The target is a bacterial protein containing a DUF1844 domain, and the binder is a nanobody.

Target sequence: MEKHTTEPLDYPQVNFTNFVISLSTSALFQFGDFPEYEGGKAEKNLPAAKQTIDILDMLNEKTKGNLDQNEASLIQGVLYELKMRYVKEKV

Starting nanobody: QVQLQESGGGLVQAGGSLRLSCAASGTTDIILLAGWYRQAPGKEREFVATISYLGGTGYADSVKGRFTISRDNAKNTVYLQMNSLKPEDTAVYYCAVHFLLSLTEKYWGQGTQVTVSS

Predicted starting complex, target first:
Amino acid sequence: MEKHTTEPLDYPQVNFTNFVISLSTSALFQFGDFPEYEGGKAEKNLPAAKQTIDILDMLNEKTKGNLDQNEASLIQGVLYELKMRYVKEKV
Amino acid sequence: QVQLQESGGGLVQAGGSLRLSCAASGTTDIILLAGWYRQAPGKEREFVATISYLGGTGYADSVKGRFTISRDNAKNTVYLQMNSLKPEDTAVYYCAVHFLLSLTEKYWGQGTQVTVSS
């Protein structure tokens, strides 16, 4: 897993793992677990969370056969967690 | 068992500084998203600051410019540097985290008291 080097102003390296991490973080904000950046109140946005999950689904499909073991395990694990959470939120 | 241990609280004079730490133990999972909250007596728990694994940060307006959140991924630890402290900052401070491989679970620490005297 890529290590954050020091300061919030450093740009993350572009790789598949960091992209999946970024989308996972977005989904957590959309489920309302933390306020978005720059303060504010945490607000649930289930339509946006669904869109993020659909993006991850599409990414997983388009990259089949082209991921290393850690990458594949990560995106599949993230999808499982987010889909289960989405189902709980819809009930 | 995953545990979050806050430390660094205490009594400090107005204008002073404190550094809080939140160390995760009992797991090898990565802190994906973390934050600090605080609760003063008789008030609801309020958001203070957040940091993501990739370095994005956010602050409540009441602390922006005075508080800095940071992380040390090697130590699985999140920090809150609190400068220019005011009596209004007096509260129990809690850390909260989501880990990457159990990303939808939110973990809370037990809290550390910060008291700012005039």

The site combines a largely hydrophobic helical surface (I21, L28, F29, L74, V78, L82), the nearby charged residues E81 and R85, and a loop bearing D33 and F34. Nanobody positions are numbered sequentially, without an antibody numbering scheme. All structures and binding effects here are computed, not observed. Each candidate alters the working design, the best so far; changes always name nanobody residues.

## Candidate 1: L33F and Y53T

Scoring L33F with Y53T predicts a large loss. In the working design, CDR1's L33 packs against target L28, F29 and F34, and CDR2's Y53 against target I21. The variant has no reliable pose, so crowding by phenylalanine and lost packing by threonine are only possibilities.

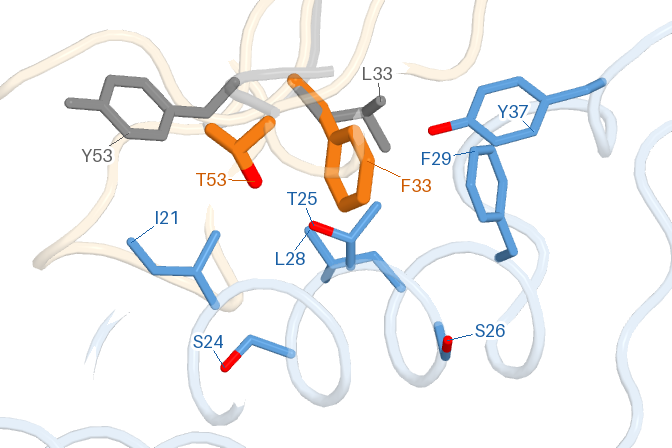
L33F and Y53T overlaid on the earlier pose near target I21, L28 and F29, with old side chains gray, new ones orange and target residues blue. Only one of the repeated predictions is pictured each time, with dashes for its possible hydrogen bonds; the text follows the consensus of the predictions, so the two can differ.

## Candidate 2: S52R and L103F

Between the working design and the S52R/L103F variant, the working design is the better predicted binder. In CDR2, R52 reaches target T25 and F29, where serine only grazed T25. In CDR3, however, F103 loses leucine's contacts with target L28 and V78. The pose shifts and nanobody T104 loses its hydrogen bond to target E81, suggesting that the added bulk fits poorly.

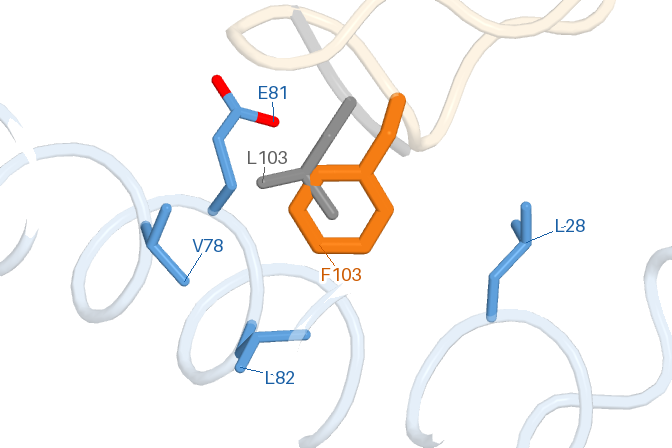
L103F beside target L28, V78, E81 and L82.

## Candidate 3: L32K and L101I

L32K with L101I raises the prospect of a large drop in predicted affinity. CDR1's L32 lies loosely against target I21, S24, T25 and L28, while CDR3's L101 skims target E81. No dependable pose emerges; placing lysine's charge on a mostly nonpolar surface is a plausible cost.

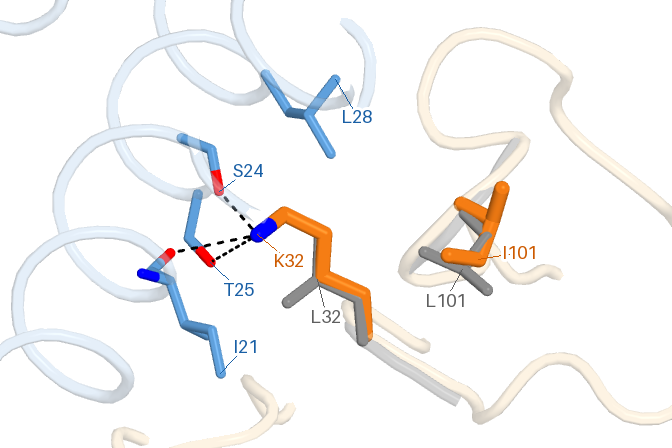
L32K and L101I, with target I21, S24, T25 and L28.

## Candidate 4: L103Y and K106T

L103Y and K106T may render the nanobody a far weaker binder, according to the model. Tyrosine replaces a leucine seated among target L28, V78 and L82. Threonine shortens a CDR3 lysine that packs on target F34 and hydrogen-bonds to the D33 backbone. The pose is too uncertain to show which matters.

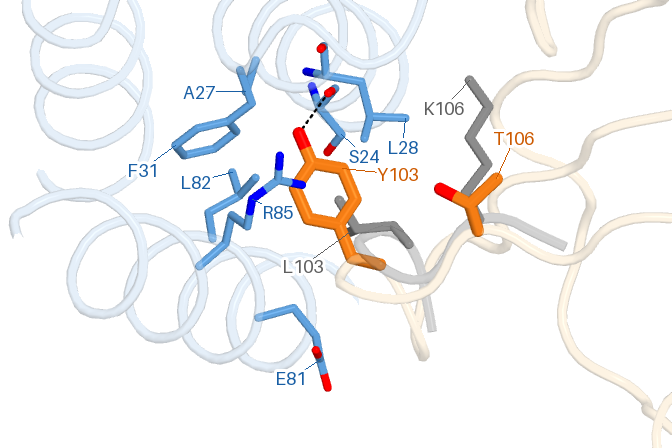
L103Y and K106T, with target L28, E81, L82 and R85.

## Candidate 5: Y53F and G56D

The expected effect of Y53F and G56D, both in CDR2, is weaker binding. F53 meets target I21 just as tyrosine did, and position 56 makes no lasting contact either way. The contacts leave this loss unexplained.

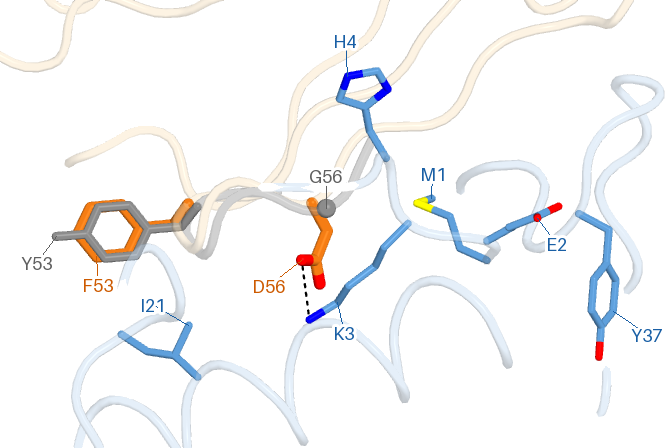
Y53F and G56D, with target I21 and residues M1 to H4.

## Candidate 6: H98N and K106L

Modelled with the target, the H98N/K106L variant appears to bind more strongly. In CDR3, N98 gives up histidine's packing on target D33 and F34, keeps L28, and hydrogen-bonds to D33. L106 trades lysine's bond to the D33 backbone for packing on D33, while retaining F34. A small polar residue and a hydrophobic one seem to suit this mixed loop, although nanobody T104 loses its hold on target E81. Both changes enter the working design.

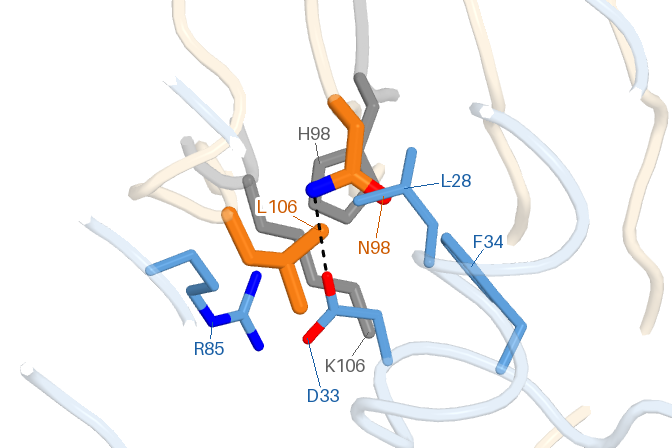
H98N and K106L beside target L28, D33 and F34.

## Candidate 7: L33W and L103R

For L33W with L103R, the computed verdict is a large loss. Both leucines pack against target L28, and no trustworthy pose remains without them. Tryptophan may be too bulky, and arginine too polar, for this hydrophobic surface.

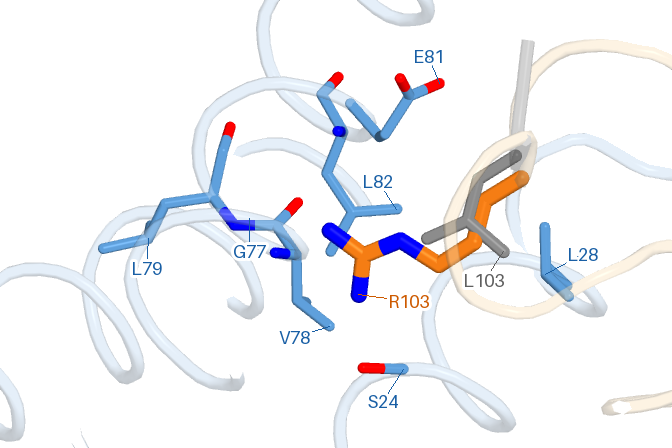
L103R overlaid on the earlier pose near target L28, V78, E81 and L82.

## Candidate 8: L103T and L106I

Of the L103T/L106I variant and the working design, the latter is predicted to bind better. T103 still touches target L28 and L82, but swaps packing on E81 for a hydrogen bond to its backbone. I106 keeps target F34 and loses D33. These shorter or differently branched side chains may fill the interface less well.

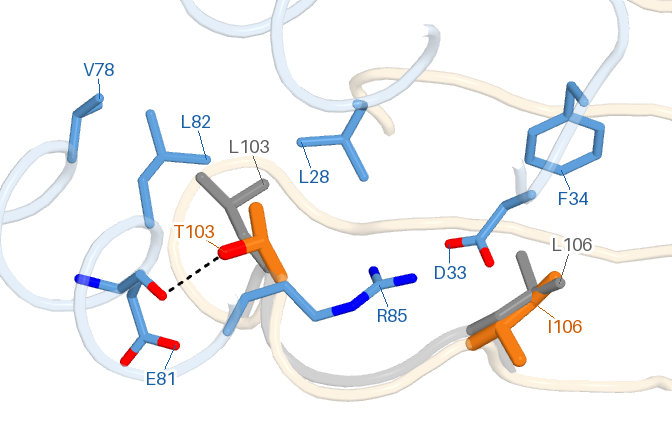
L103T and L106I, with target L28, D33, F34, E81 and L82.

## Candidate 9: L33Y and Y59F

L33Y with Y59F is flagged for a large predicted loss of affinity. The variant cannot be placed reliably. CDR2's Y59 only brushes target E38, so suspicion falls on the larger ring replacing L33 amid target L28, F29 and F34.

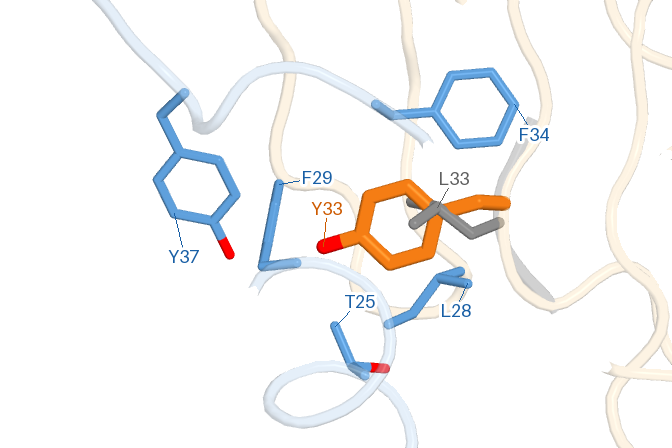
L33Y near target T25, L28, F29 and F34.

## Candidate 10: S102R and T104S

S102R and T104S, both in CDR3, are predicted to make the nanobody a stronger binder. R102, like serine, hardly touches target E81. T104 packed on target M84 and R85; S104 leaves M84, keeps R85 and the backbone bond to K88, and hydrogen-bonds to E81 through both side chain and backbone. Shedding a methyl group may let it approach the glutamate, though arginine's charge could also contribute. Both changes are kept.

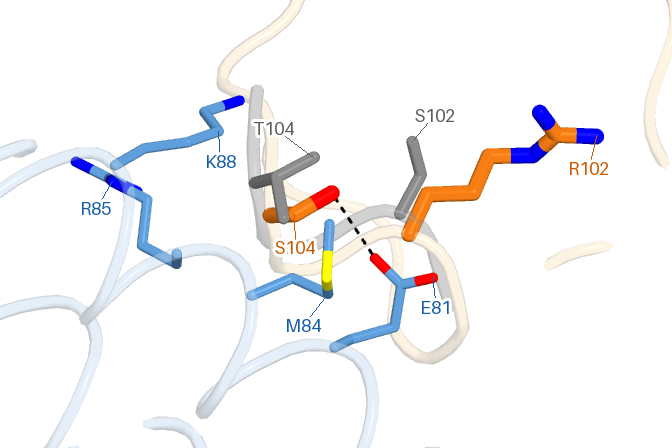
T104S and S102R beside target E81, M84, R85 and K88.

## Candidate 11: L32V and T50S

With L32V and T50S, predicted binding grows stronger. L32 had come to pack on target I21, S24 and L28; V32 rests on T25 and L28 instead. In CDR2, S50 retains threonine's contact with target F34. Smaller side chains may ease the fit, but the contacts offer no clear explanation. Both changes carry forward.

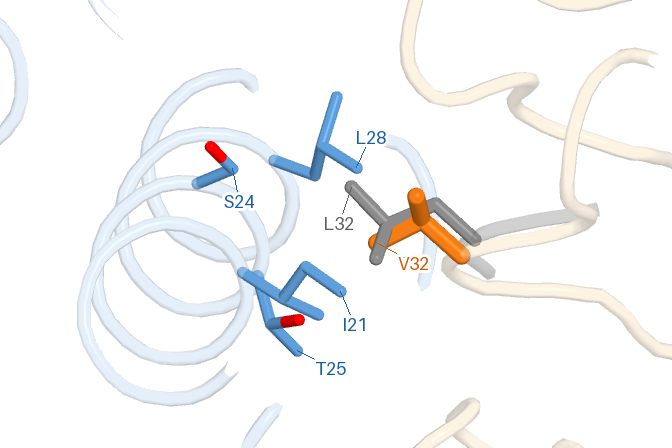
L32V near target I21, S24, T25 and L28.

## Candidate 12: L101Y and S104Q

In the modelled complex, the L101Y/S104Q variant seems about as good a binder as the working design. Y101 packs on target L74, which leucine only grazed. Q104 bonds to target E81 and K88 through its side chain and reaches M84, but serine's backbone bonds disappear. Gains and losses may cancel, and the working design stands.

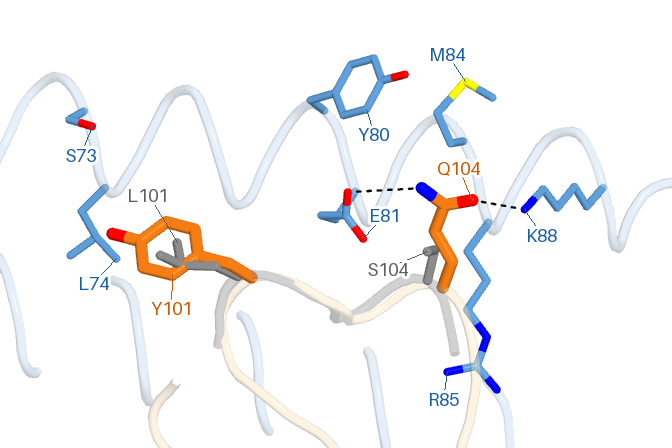
S104Q and L101Y beside target L74, E81, M84 and K88.

## Candidate 13: L54Q and A96K

L54Q with A96K comes out roughly neutral in the prediction. In CDR2, Q54 keeps target S22 but loses leucine's packing on P12, N18 and I21. In CDR3, K96 adds a salt bridge with target D33 to alanine's contact with F34, while nanobody N98 and L106 lose their grip on that loop. The new charge pair may merely offset these losses. Neither change is kept.

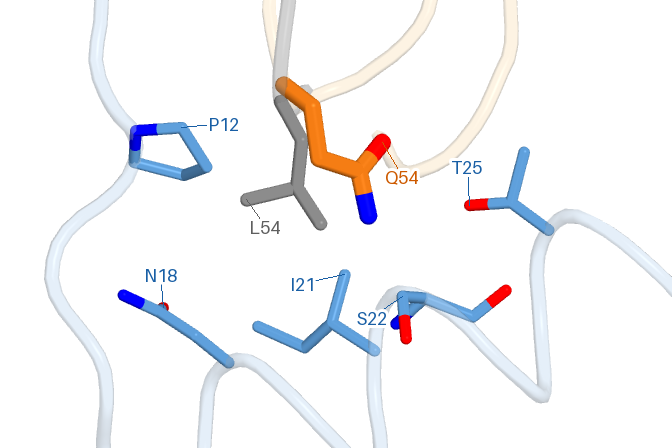
L54Q near target P12, N18, I21 and S22.

## Candidate 14: L100E and L103F

Compared with the L100E/L103F variant, the working design is by far the better predicted binder. In CDR3, E100 loses target I21 and leaves a charge beside hydrophobic L74. F103 contacts more of the target than leucine did, yet nanobody S104 loses its side-chain bond to target E81. The extra contacts apparently cannot compensate for a misplaced charge or a disturbed neighbor.

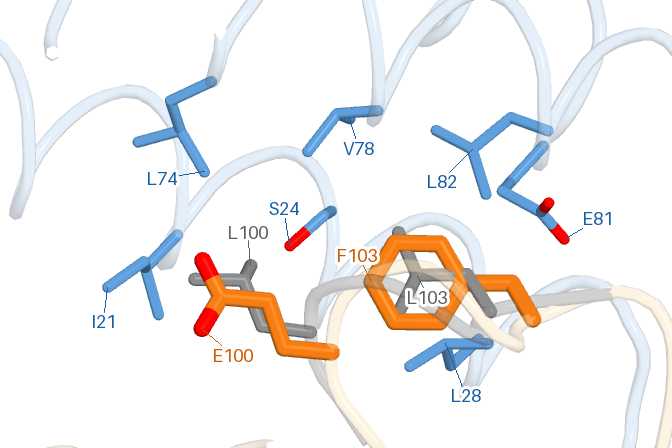
L103F and L100E, with target I21, L28, L74, V78 and E81.

## Candidate 15: L33P and N98L

The model flags L33P with N98L as a possible large loss of affinity, and gives no credible pose. Proline may distort the backbone where L33 meets target L28, F29 and F34, and leucine cannot reproduce N98's hydrogen bond to target D33.

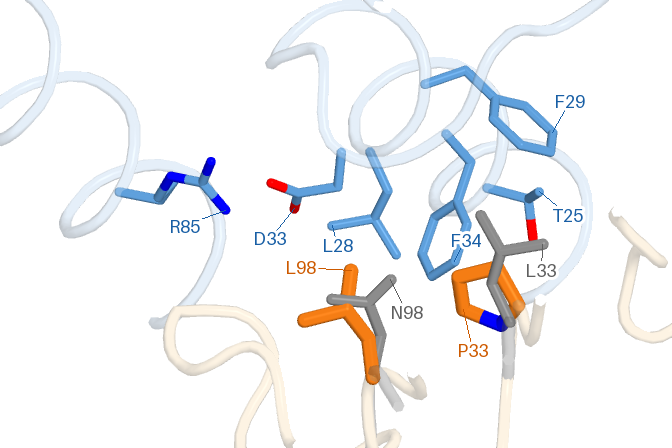
L33P and N98L, with target L28, F29, D33 and F34.

## Candidate 16: L33F and G55L

L33F and G55L are expected to leave the nanobody a much weaker binder. F33 keeps leucine's partners and adds target T25, which nanobody V32 loses. In CDR2, L55 makes no stable contact where glycine brushed target T6. Crowding at 33 or strain from replacing glycine could be responsible.

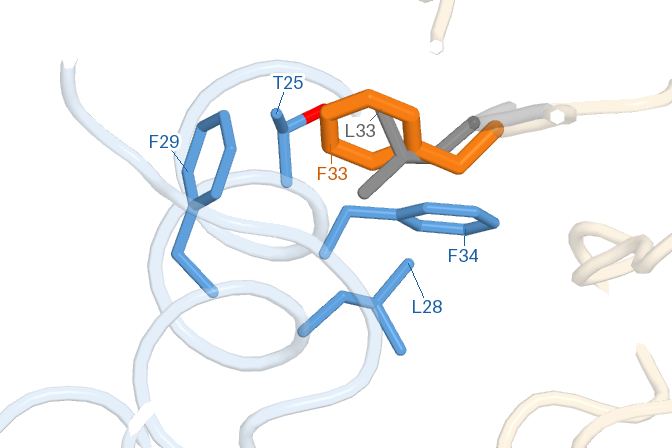
L33F beside target T25, L28, F29 and F34.

## What the target wants

The best design is candidate 11, which carries L32V, T50S, H98N, S102R, T104S and K106L. It is predicted to bind far better than the starting nanobody, with a confidently modelled interface.

Final sequence: QVQLQESGGGLVQAGGSLRLSCAASGTTDIIVLAGWYRQAPGKEREFVASISYLGGTGYADSVKGRFTISRDNAKNTVYLQMNSLKPEDTAVYYCAVNFLLRLSELYWGQGTQVTVSS

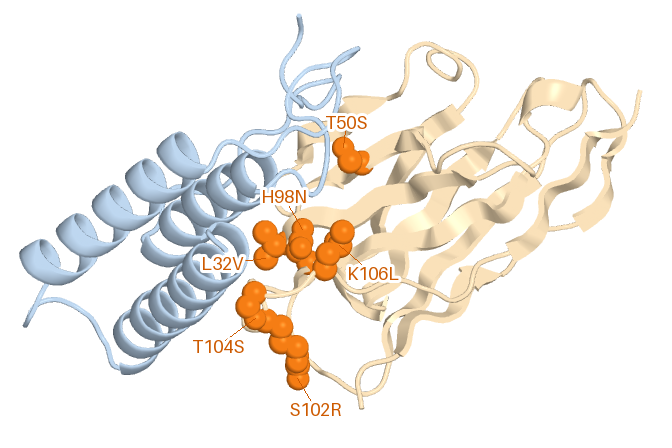
The final complex, with the target pale blue, the nanobody pale orange and the changed side chains as orange spheres.

Because changes came in pairs, individual preferences remain inferences. The predictions favor aliphatic side chains on the target's helices: nanobody V32, L33 and L103 around target L28, with L100 against I21 and L74. Nanobody Y53 and L54 also cover target I21.

At the target's loop, they favor hydrophobic packing on F34 from nanobody L106 and framework Y37 and F47, with a small polar N98 bonding to D33. Framework K64 pairs with target E38. Near target E81 and K88, position 104 suits a hydrogen-bonding side chain, serine or perhaps glutamine.

The predictions argue against aromatic residues or proline at nanobody position 33, against aromatic, charged or small polar residues at 103, and against charges at 32 or 100. Every candidate that replaces L33 or L103 is predicted to bind worse, even when it adds contacts.